User: What is the target, and where does the binder sit?

Model: The target is 4-oxalocrotonate tautomerase from Nitrobacteraceae. The site combines its first strand, the neighboring helix and a patch around a tryptophan. An 84-residue minibinder pairs its fourth strand with that strand and rests its helix against the target's. All structures and binding changes here come from computer predictions, not measurements.

User: Here are the sequences.

Target: MPHVIVKLYSGRSDEQKKLLANEITKTIMATLGSKEDAISVGIEDVEPTEWSERVHKPDVLGKPETIYKRPGG

Starting binder: MITITESRTRRRTDKDGNTYGSVTARGVDEDGNTIDGTATAEAPPGEQPPRIIIVLPPNDPDISDAALIAFAILLLRMVLKMFQ

The predicted pose of the binder on its target:
Amino acid sequence: MPHVIVKLYSGRSDEQKKLLANEITKTIMATLGSKEDAISVGIEDVEPTEWSERVHKPDVLGKPETIYKRPGG
Amino acid sequence: MITITESRTRRRTDKDGNTYGSVTARGVDEDGNTIDGTATAEAPPGEQPPRIIIVLPPNDPDISDAALIAFAILLLRMVLKMFQ
């Protein structure tokens, strides 16, 4: 089940984050052939002071991300 | 509109047999504002990537939300191609 985590600088609106999650979902469906209900997208806001630590670790560590796309829509 | 002006790909396999693919790229909008980003995907042996991480560091505030989204999607497409 593909799970996408986006780490981005704080300040983007929830509406923009939801649009991003929807576009990511479409791209995964087109590229991997996954069904929409198998895909989830989480977005984590990263504070400026923590940026270097978070960029060096590709998996999700520490703070939970907010889910912007759950499996099933 | 966002244009990729520079990109670098890496692929490696760790000690457990997991494959990592990563793309680091720079995009430029039509006004010359830049954005950098990285997409990383990890897959167990013989599997599609169950986990993908996209990192979008601080960008020029003049980059539109639409351009940011387009850039993230370009990164995602590039990293996923490494597993096709």
């Amino acid at each position: 089940m593909p799970h996408v985590i986006v780490k981005l600088y704080s300040g983007r609106s929830d509406e923009q984050k939801k649009l991003l999650a929807n576009e990511i979902t479409k791209t995964i469906m087109a590229t991997l052939g996954s069904k929409e209900d198998a895909i989830s997208v989480g977005i984590e806001d990263v504070e400026p002071t923590e940026w270097s630590e978070r960029v060096h670790k590709p998996d999700v560590l520490g703070k939970p991300e907010t889910i912007y796309k759950r499996p099933g829509g | 509109m966002i244009t990729i002006t520079e990109s670098r790909t890496r692929r490696r396999t760790d000690k457990d047999g997991n494959t990592y693919g990563s793309v680091t790229a720079r995009g430029v909008d039509e006004d010359g504002n830049t954005i950098d980003g990285t997409a990383t995907a990890e897959a167990p042996p013989g599997e599609q990537p169950p986990r993908i991480i996209i990192v979008l560091p601080p960008n020029d505030p003049d980059i539109s939300d639409a351009a940011l989204i387009a850039f993230a999607i370009l990164l995602l497409r590039m990293v996923l191609k490494m597993f096709q």

Mutations always refer to the binder, and each variant builds on the best design so far, the template. What does Gln48Phe + Pro49Phe do?

Model: In the loop before the pairing strand, Gln48 hydrogen-bonds to the backbone of target Leu32, and Pro49 rests on that same residue. The predicted effect is neutral, so the template stays. Phe48 only grazes target Leu32, while Phe49 lies against target Met1 and Pro2. The new packing may simply offset what is lost.

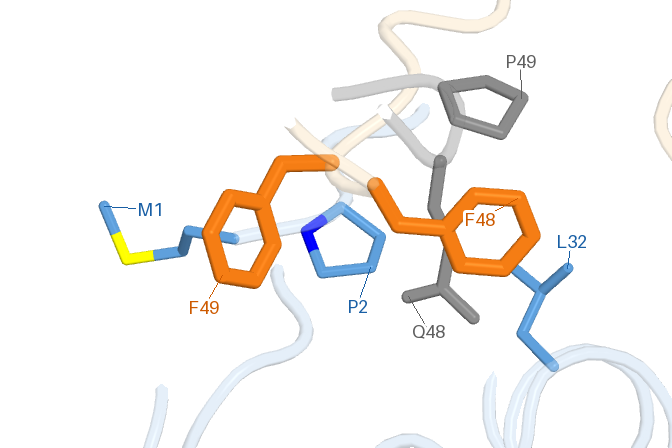
Gln48Phe + Pro49Phe near target Met1, Pro2 and Leu32, with the old binder overlaid on the new pose, old side chains gray, new ones orange and target residues blue. Only one of the repeated predictions is pictured each time, with dashes for its possible hydrogen bonds; a bond that most other predictions lack is treated as absent in the text.

User: And Pro57Val + Leu76Arg?

Model: Pro57, in the strand, touches target Trp51, and Leu76, in the helix, meets target Ile24 and Thr27. The variant is strongly disfavored by the calculation and is dropped. No reliable bound arrangement emerges. Burying a charge in a largely nonpolar patch is a plausible cause, though the valine may contribute.

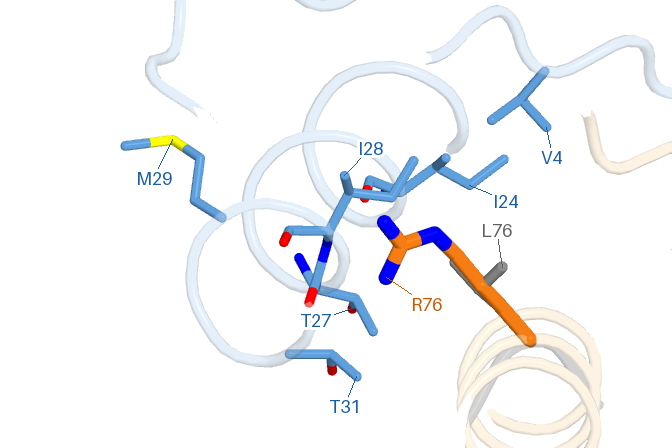
Leu76Arg, overlaid on the earlier design's pose, near target Val4, Ile24, Thr27 and Ile28.

User: What about Ile69Leu + Leu80Phe?

Model: Both are helix positions: Ile69 contacts target Leu19, Leu20 and Glu23, and Leu80 contacts target Thr31 and Leu32. The pair is expected to reduce affinity. The new side chains no longer reach target Leu19 and Thr31, and binder Gln84 loses its hydrogen bond to the latter, although binder Ile73 gains target Thr27. Shape seems to matter here as well as hydrophobicity.

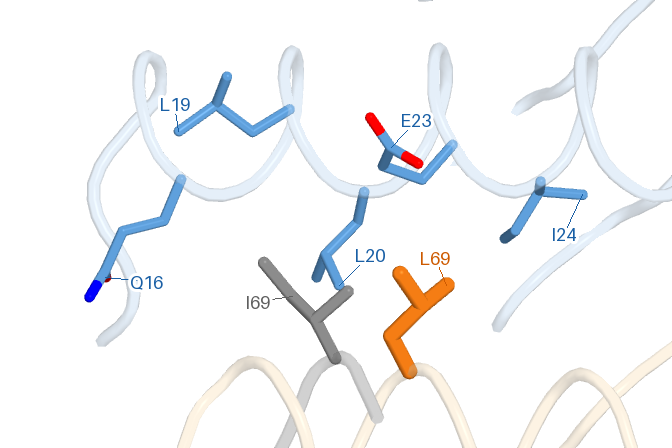
Ile69Leu beside target Leu19, Leu20 and Glu23.

User: How does Arg51Lys + Ile63Val + Ile73Phe fare?

Model: Arg51 in the strand brushes target His3, Ile63 in a loop brushes target Arg12, and Ile73 in the helix sits against target Glu23 and Ile24. The predicted loss is large. Lys51 reaches target Ile5 and binder Asp65 hydrogen-bonds to target Gln16, but Val63 has no lasting contact and Phe73 only skims target Thr27. Poorer packing between the helices may be responsible.

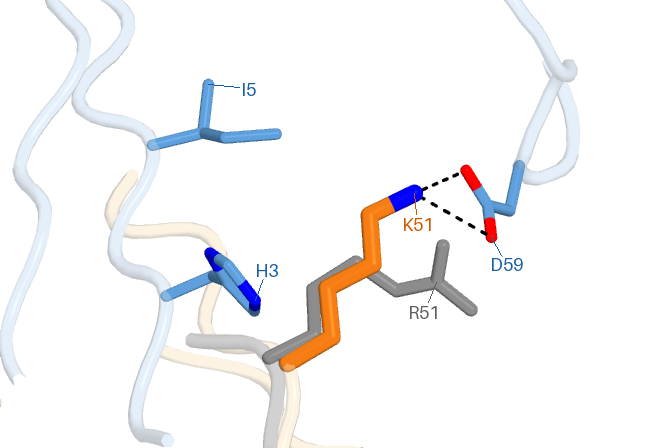
Arg51Lys with target His3, Ile5 and Asp59.

User: What does Leu56Phe do alone?

Model: Leu56 pairs its backbone with target Lys7. Affinity is expected to stay about the same, and leucine remains. Phe56 preserves the pairing and touches target Val6 and Leu8, while binder Ile73 gains target Thr27. The ring apparently fits, but extra contact need not bring a predicted gain.

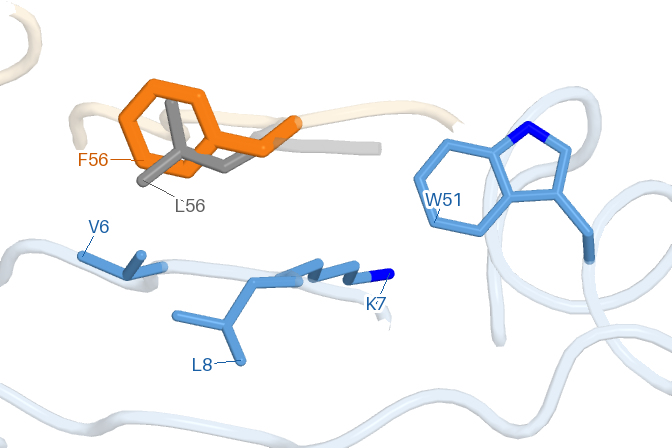
Leu56Phe alongside target Val6, Lys7 and Leu8.

User: And Pro50Tyr?

Model: Pro50 begins the strand, sharing a backbone hydrogen bond with target His3. This mutation is expected to enhance affinity, and the variant becomes the template. Tyr50 makes the same bond, so its contacts do not explain the gain. Proline restricts the backbone and lacks an amide hydrogen, so removing it may let the strand settle better.

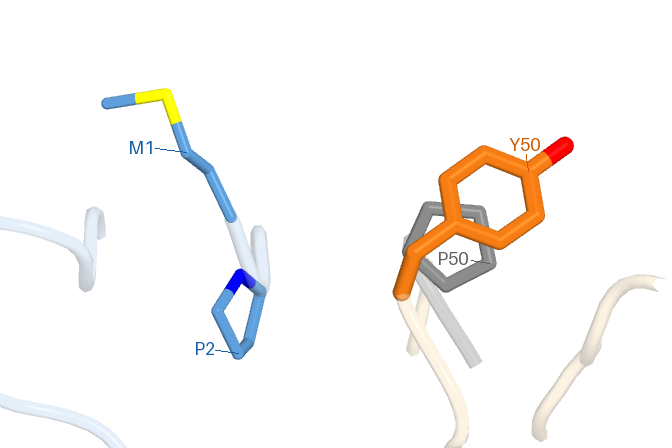
Pro50Tyr near target Met1 and Pro2.

User: What happens with Gln48Asp + Leu68Glu?

Model: Gln48 both touches and hydrogen-bonds to target Leu32, while Leu68, in the helix, leans on target Arg12. The predicted effect is negative. Glu68 forms a salt bridge with that arginine, but Asp48 lacks the hydrogen bond, and the binder's strand loses packing against target Val6, Leu8 and Trp51. The charge pair probably cannot repay those losses.

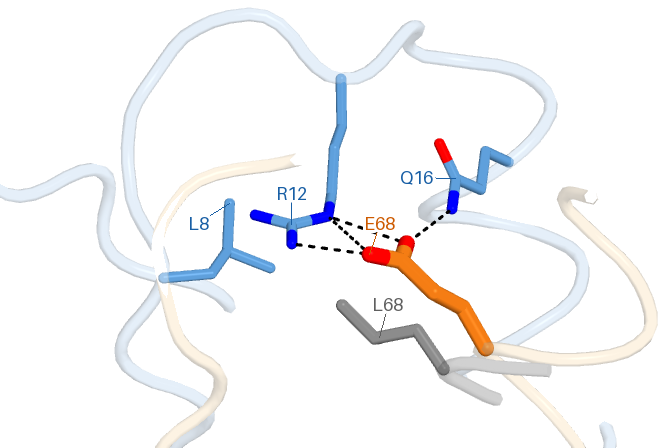
Leu68Glu with target Leu8, Arg12 and Gln16.

User: How about Tyr20Ile + Pro49Trp + Arg51Val?

Model: Tyr20, in the second strand, has no stable target contact, Pro49 rests on target Leu32, and Arg51 grazes target His3. The calculation disfavors this variant. Ile20 and Val51 make only glancing contacts, and Trp49 shifts to target Met1. Binder Gln48 lets go of target Leu32, and binder Asn59 loses its hydrogen bond to target Arg12, suggesting looser anchoring at both ends of the pairing strand.

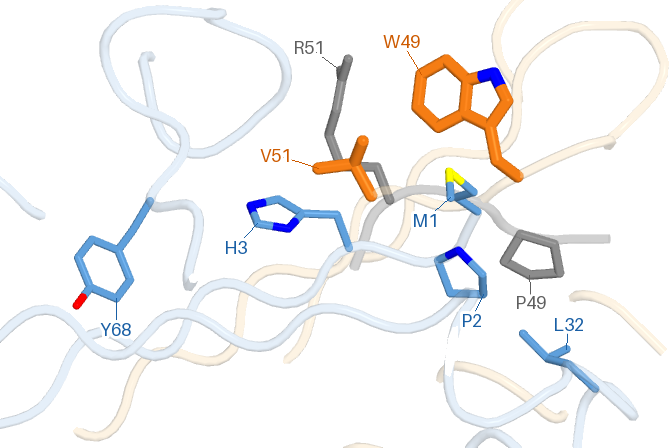
Pro49Trp + Arg51Val near target Met1, His3 and Leu32.

User: What of Leu56Met + Leu76Phe?

Model: Leu56 pairs with target Lys7 and touches target Leu8, and Leu76 meets target Ile24 and Thr27. This combination is expected to reduce affinity sharply. Both replacements retain those contacts, and Phe76 adds target Val4 and Ile28, so contacts alone do not explain it. The ring might crowd the space between the target's strand and helix, but its effect is not isolated.

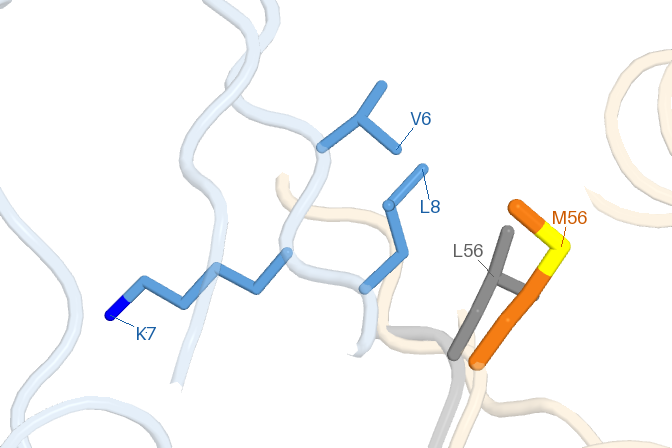
Leu56Met beside target Val6, Lys7 and Leu8.

User: And Ile69Phe + Leu76Met?

Model: Ile69 lies on target Leu19, Leu20 and Glu23, and Leu76 on target Ile24 and Thr27. The result is a predicted loss. Phe69 keeps target Leu20 but trades the other two for target Arg12 and Gln16, and Met76 adds target Ile28. Binder Asn59 loses its bond to target Arg12, and binder Asp65 its packing on target Gln16, so the ring may be disturbing this polar cluster.

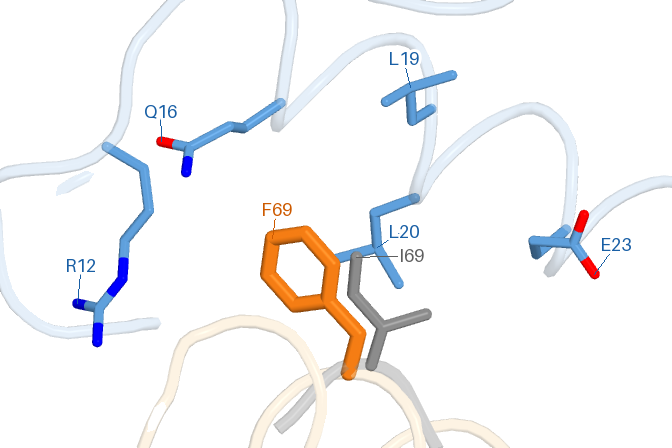
Ile69Phe among target Arg12, Gln16, Leu19 and Leu20.

User: What does Val55Leu + Pro57Arg + Ile63Phe do?

Model: Binder Val55, in the strand, touches target Lys7, Trp51 and the target's own Val55. Pro57 also meets target Trp51, while Ile63 has no persistent contact. The predicted effect is positive, and all three mutations enter the template.

Leu55 keeps the same partners, Arg57 lies against target Tyr9 and Trp51, and the backbone of Phe63 hydrogen-bonds to target Arg12. Binder Leu56 gains a backbone bond with target Tyr9, and binder Leu68 reaches target Leu8. Longer strand pairing may outweigh the contacts other binder residues lose with target Val6, Trp51 and Arg12, though no single mutation can take the credit.

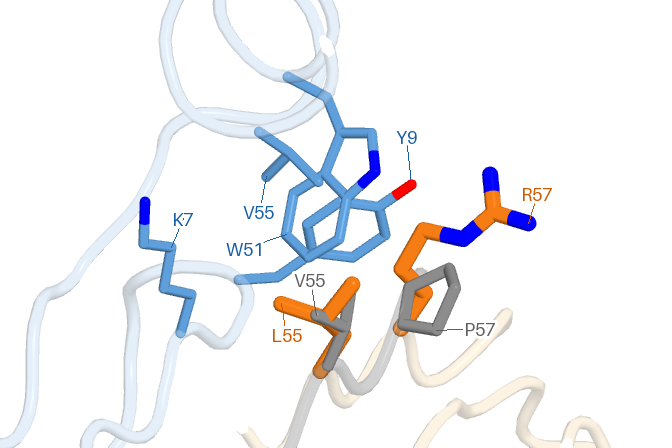
Val55Leu + Pro57Arg with target Lys7, Tyr9, Trp51 and Val55.

User: How does Gln48Ile + Leu68Gly + Ile73His compare?

Model: Gln48 holds target Leu32, Leu68 touches target Leu8 and Arg12, and Ile73 meets target Glu23 and Ile24. The calculation strongly disfavors the variant. Ile48 keeps the packing without the hydrogen bond, Gly68 loses steady contact, and His73 hydrogen-bonds to target Thr27 instead. The newly gained bonds to target Tyr9 and Arg12 disappear. Lost nonpolar packing is a likely cause, and glycine may also destabilize the helix.

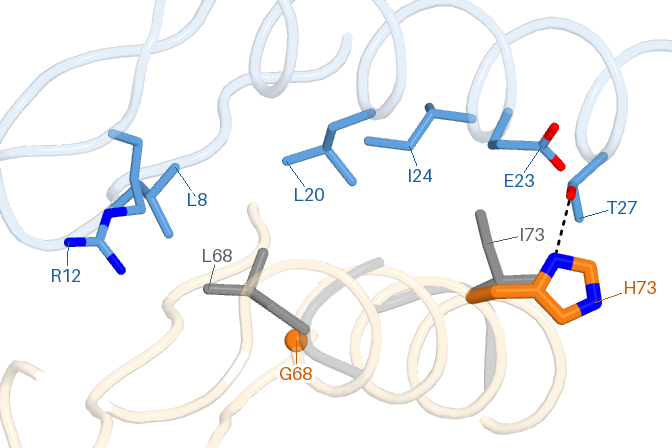
Leu68Gly + Ile73His near target Leu8, Arg12, Ile24 and Thr27.

User: And Pro49Leu + Ile53Trp + Leu68Gln?

Model: Pro49 rests on target Leu32, Ile53 in the strand skims target Ile5, and Leu68 contacts target Leu8 and Arg12. A large loss is predicted. Leu49 keeps its partner and Trp53 lies against target Ile5 and Asp59, but Gln68 hardly reaches target Arg12. Despite some added packing elsewhere, binder Gln48 releases target Leu32 and the pairing with target Tyr9 breaks. A polar residue at binder position 68 may support that end of the strand poorly.

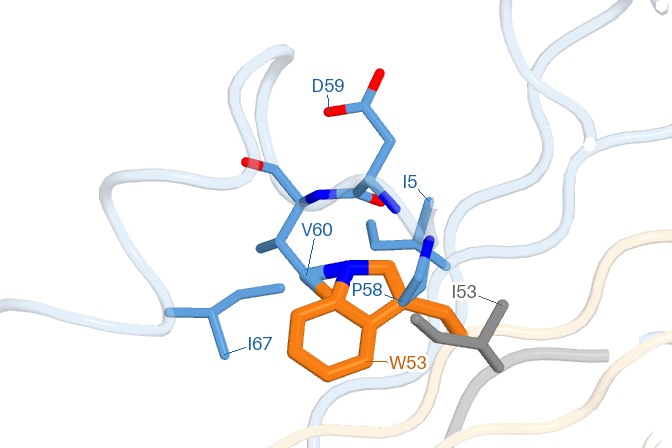
Ile53Trp near target Ile5, Pro58 and Asp59.

User: What about Ile52Tyr + Leu68Ala + Arg77Trp?

Model: Ile52 pairs with target His3 and Ile5 and touches target Val4. Leu68 meets target Leu8 and Arg12, and Arg77, in the helix, meets target Thr27. The predicted effect is strongly negative. Tyr52 adds target Ile28, Trp77 adds target Thr31, and the strand gains some packing. However, Ala68 has no stable contact, and binder Phe63 loses its bond to target Arg12. Bulk elsewhere seemingly cannot replace the leucine, and may itself cause crowding.

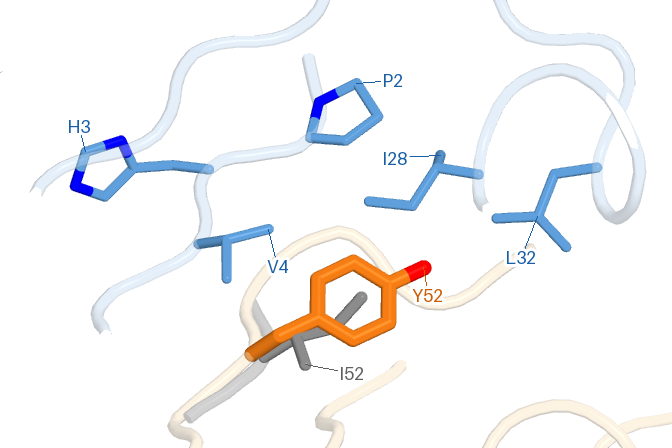
Ile52Tyr with target His3, Val4 and Ile28.

User: What happens with Pro49Ala + Leu55Met + Arg57His?

Model: Pro49 touches target Leu32, Leu55 touches target Lys7, Trp51 and Val55, and Arg57 touches target Tyr9 and Trp51. These mutations are expected to reduce affinity. Met55 and His57 keep those partners, while Ala49 only brushes target Pro2 and Leu32. His57 adds a hydrogen bond to target Tyr9, but binder Leu56 loses its backbone bond to that residue, which may be the more valuable one.

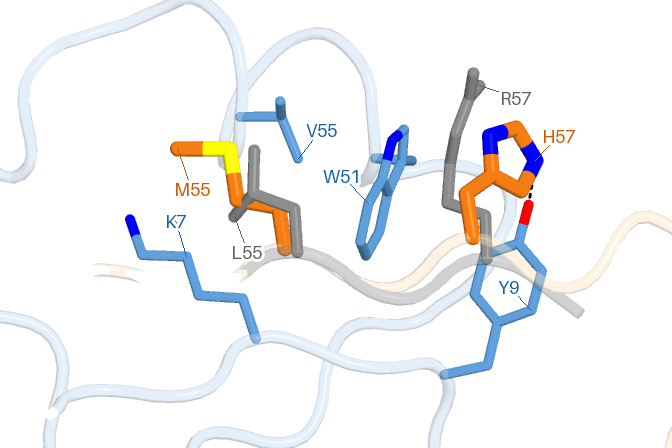
Leu55Met + Arg57His beside target Lys7, Tyr9, Trp51 and Val55.

User: And Asn33Phe + Tyr50Asp?

Model: Asn33, in the third strand, makes no lasting target contact, and Tyr50 pairs with target His3. The variant is favored by the calculation and becomes the template. Phe33 still has no steady contact, Asp50 keeps the backbone bond, and binder Gln84 loses its bond to target Thr31. These contacts leave the gain unexplained, and either mutation could be responsible.

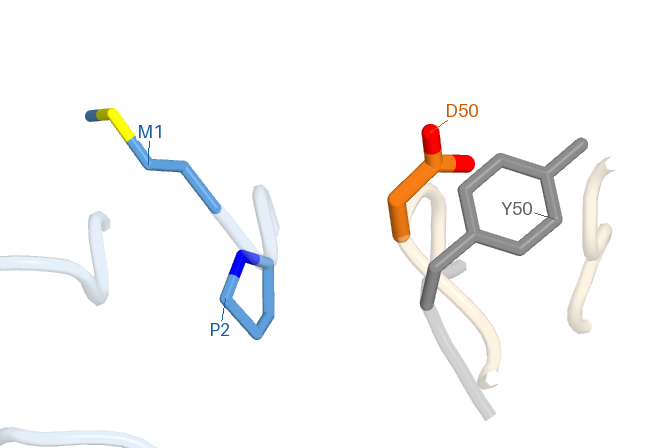
Tyr50Asp near target Met1 and Pro2.

User: Which design comes out best overall?

Model: The one carrying Asn33Phe + Pro50Asp + Val55Leu + Pro57Arg + Ile63Phe. It shows a large predicted gain over the start, with a confidently modelled interface.

Final binder: MITITESRTRRRTDKDGNTYGSVTARGVDEDGFTIDGTATAEAPPGEQPDRIIILLRPNDPDFSDAALIAFAILLLRMVLKMFQ

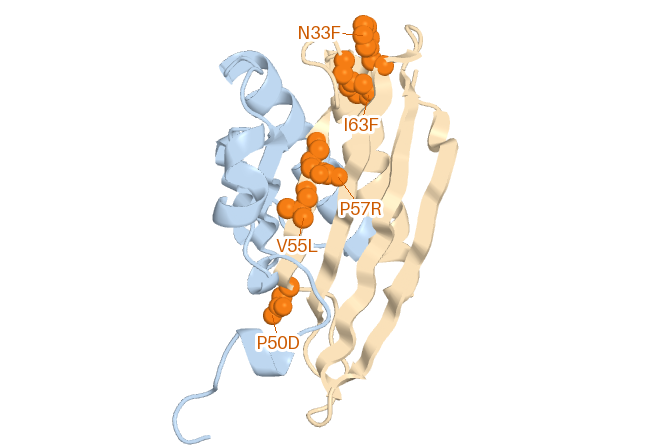
The whole final complex, with the target pale blue, the binder pale orange and side chains that differ from the start as orange spheres.

User: What does this target want from a binder?

Model: The predictions favor a long paired strand, with binder positions 50, 52, 54 and 56 bonding to the backbone of target His3, Ile5, Lys7 and Tyr9. Position 50 does better without proline, and 56 accepts leucine or phenylalanine. Binder Leu55 and Arg57 by target Trp51 are favored as a set with binder Phe63.

On the binder's helix, they favor medium-sized aliphatic side chains: Leu68, Ile69, Ile73, Leu76 and Leu80. Every variant altering one of these brings a predicted loss, though always alongside other mutations. At the edges, the best design keeps binder Asp65 in a salt bridge with target Arg12, and binder Gln48 and Pro49 against target Leu32.

The predictions argue against small or polar residues at binder position 68, aromatic rings at 69, 73, 76 and 80, a charge at 76, and new side-chain contacts that come at the cost of backbone pairing.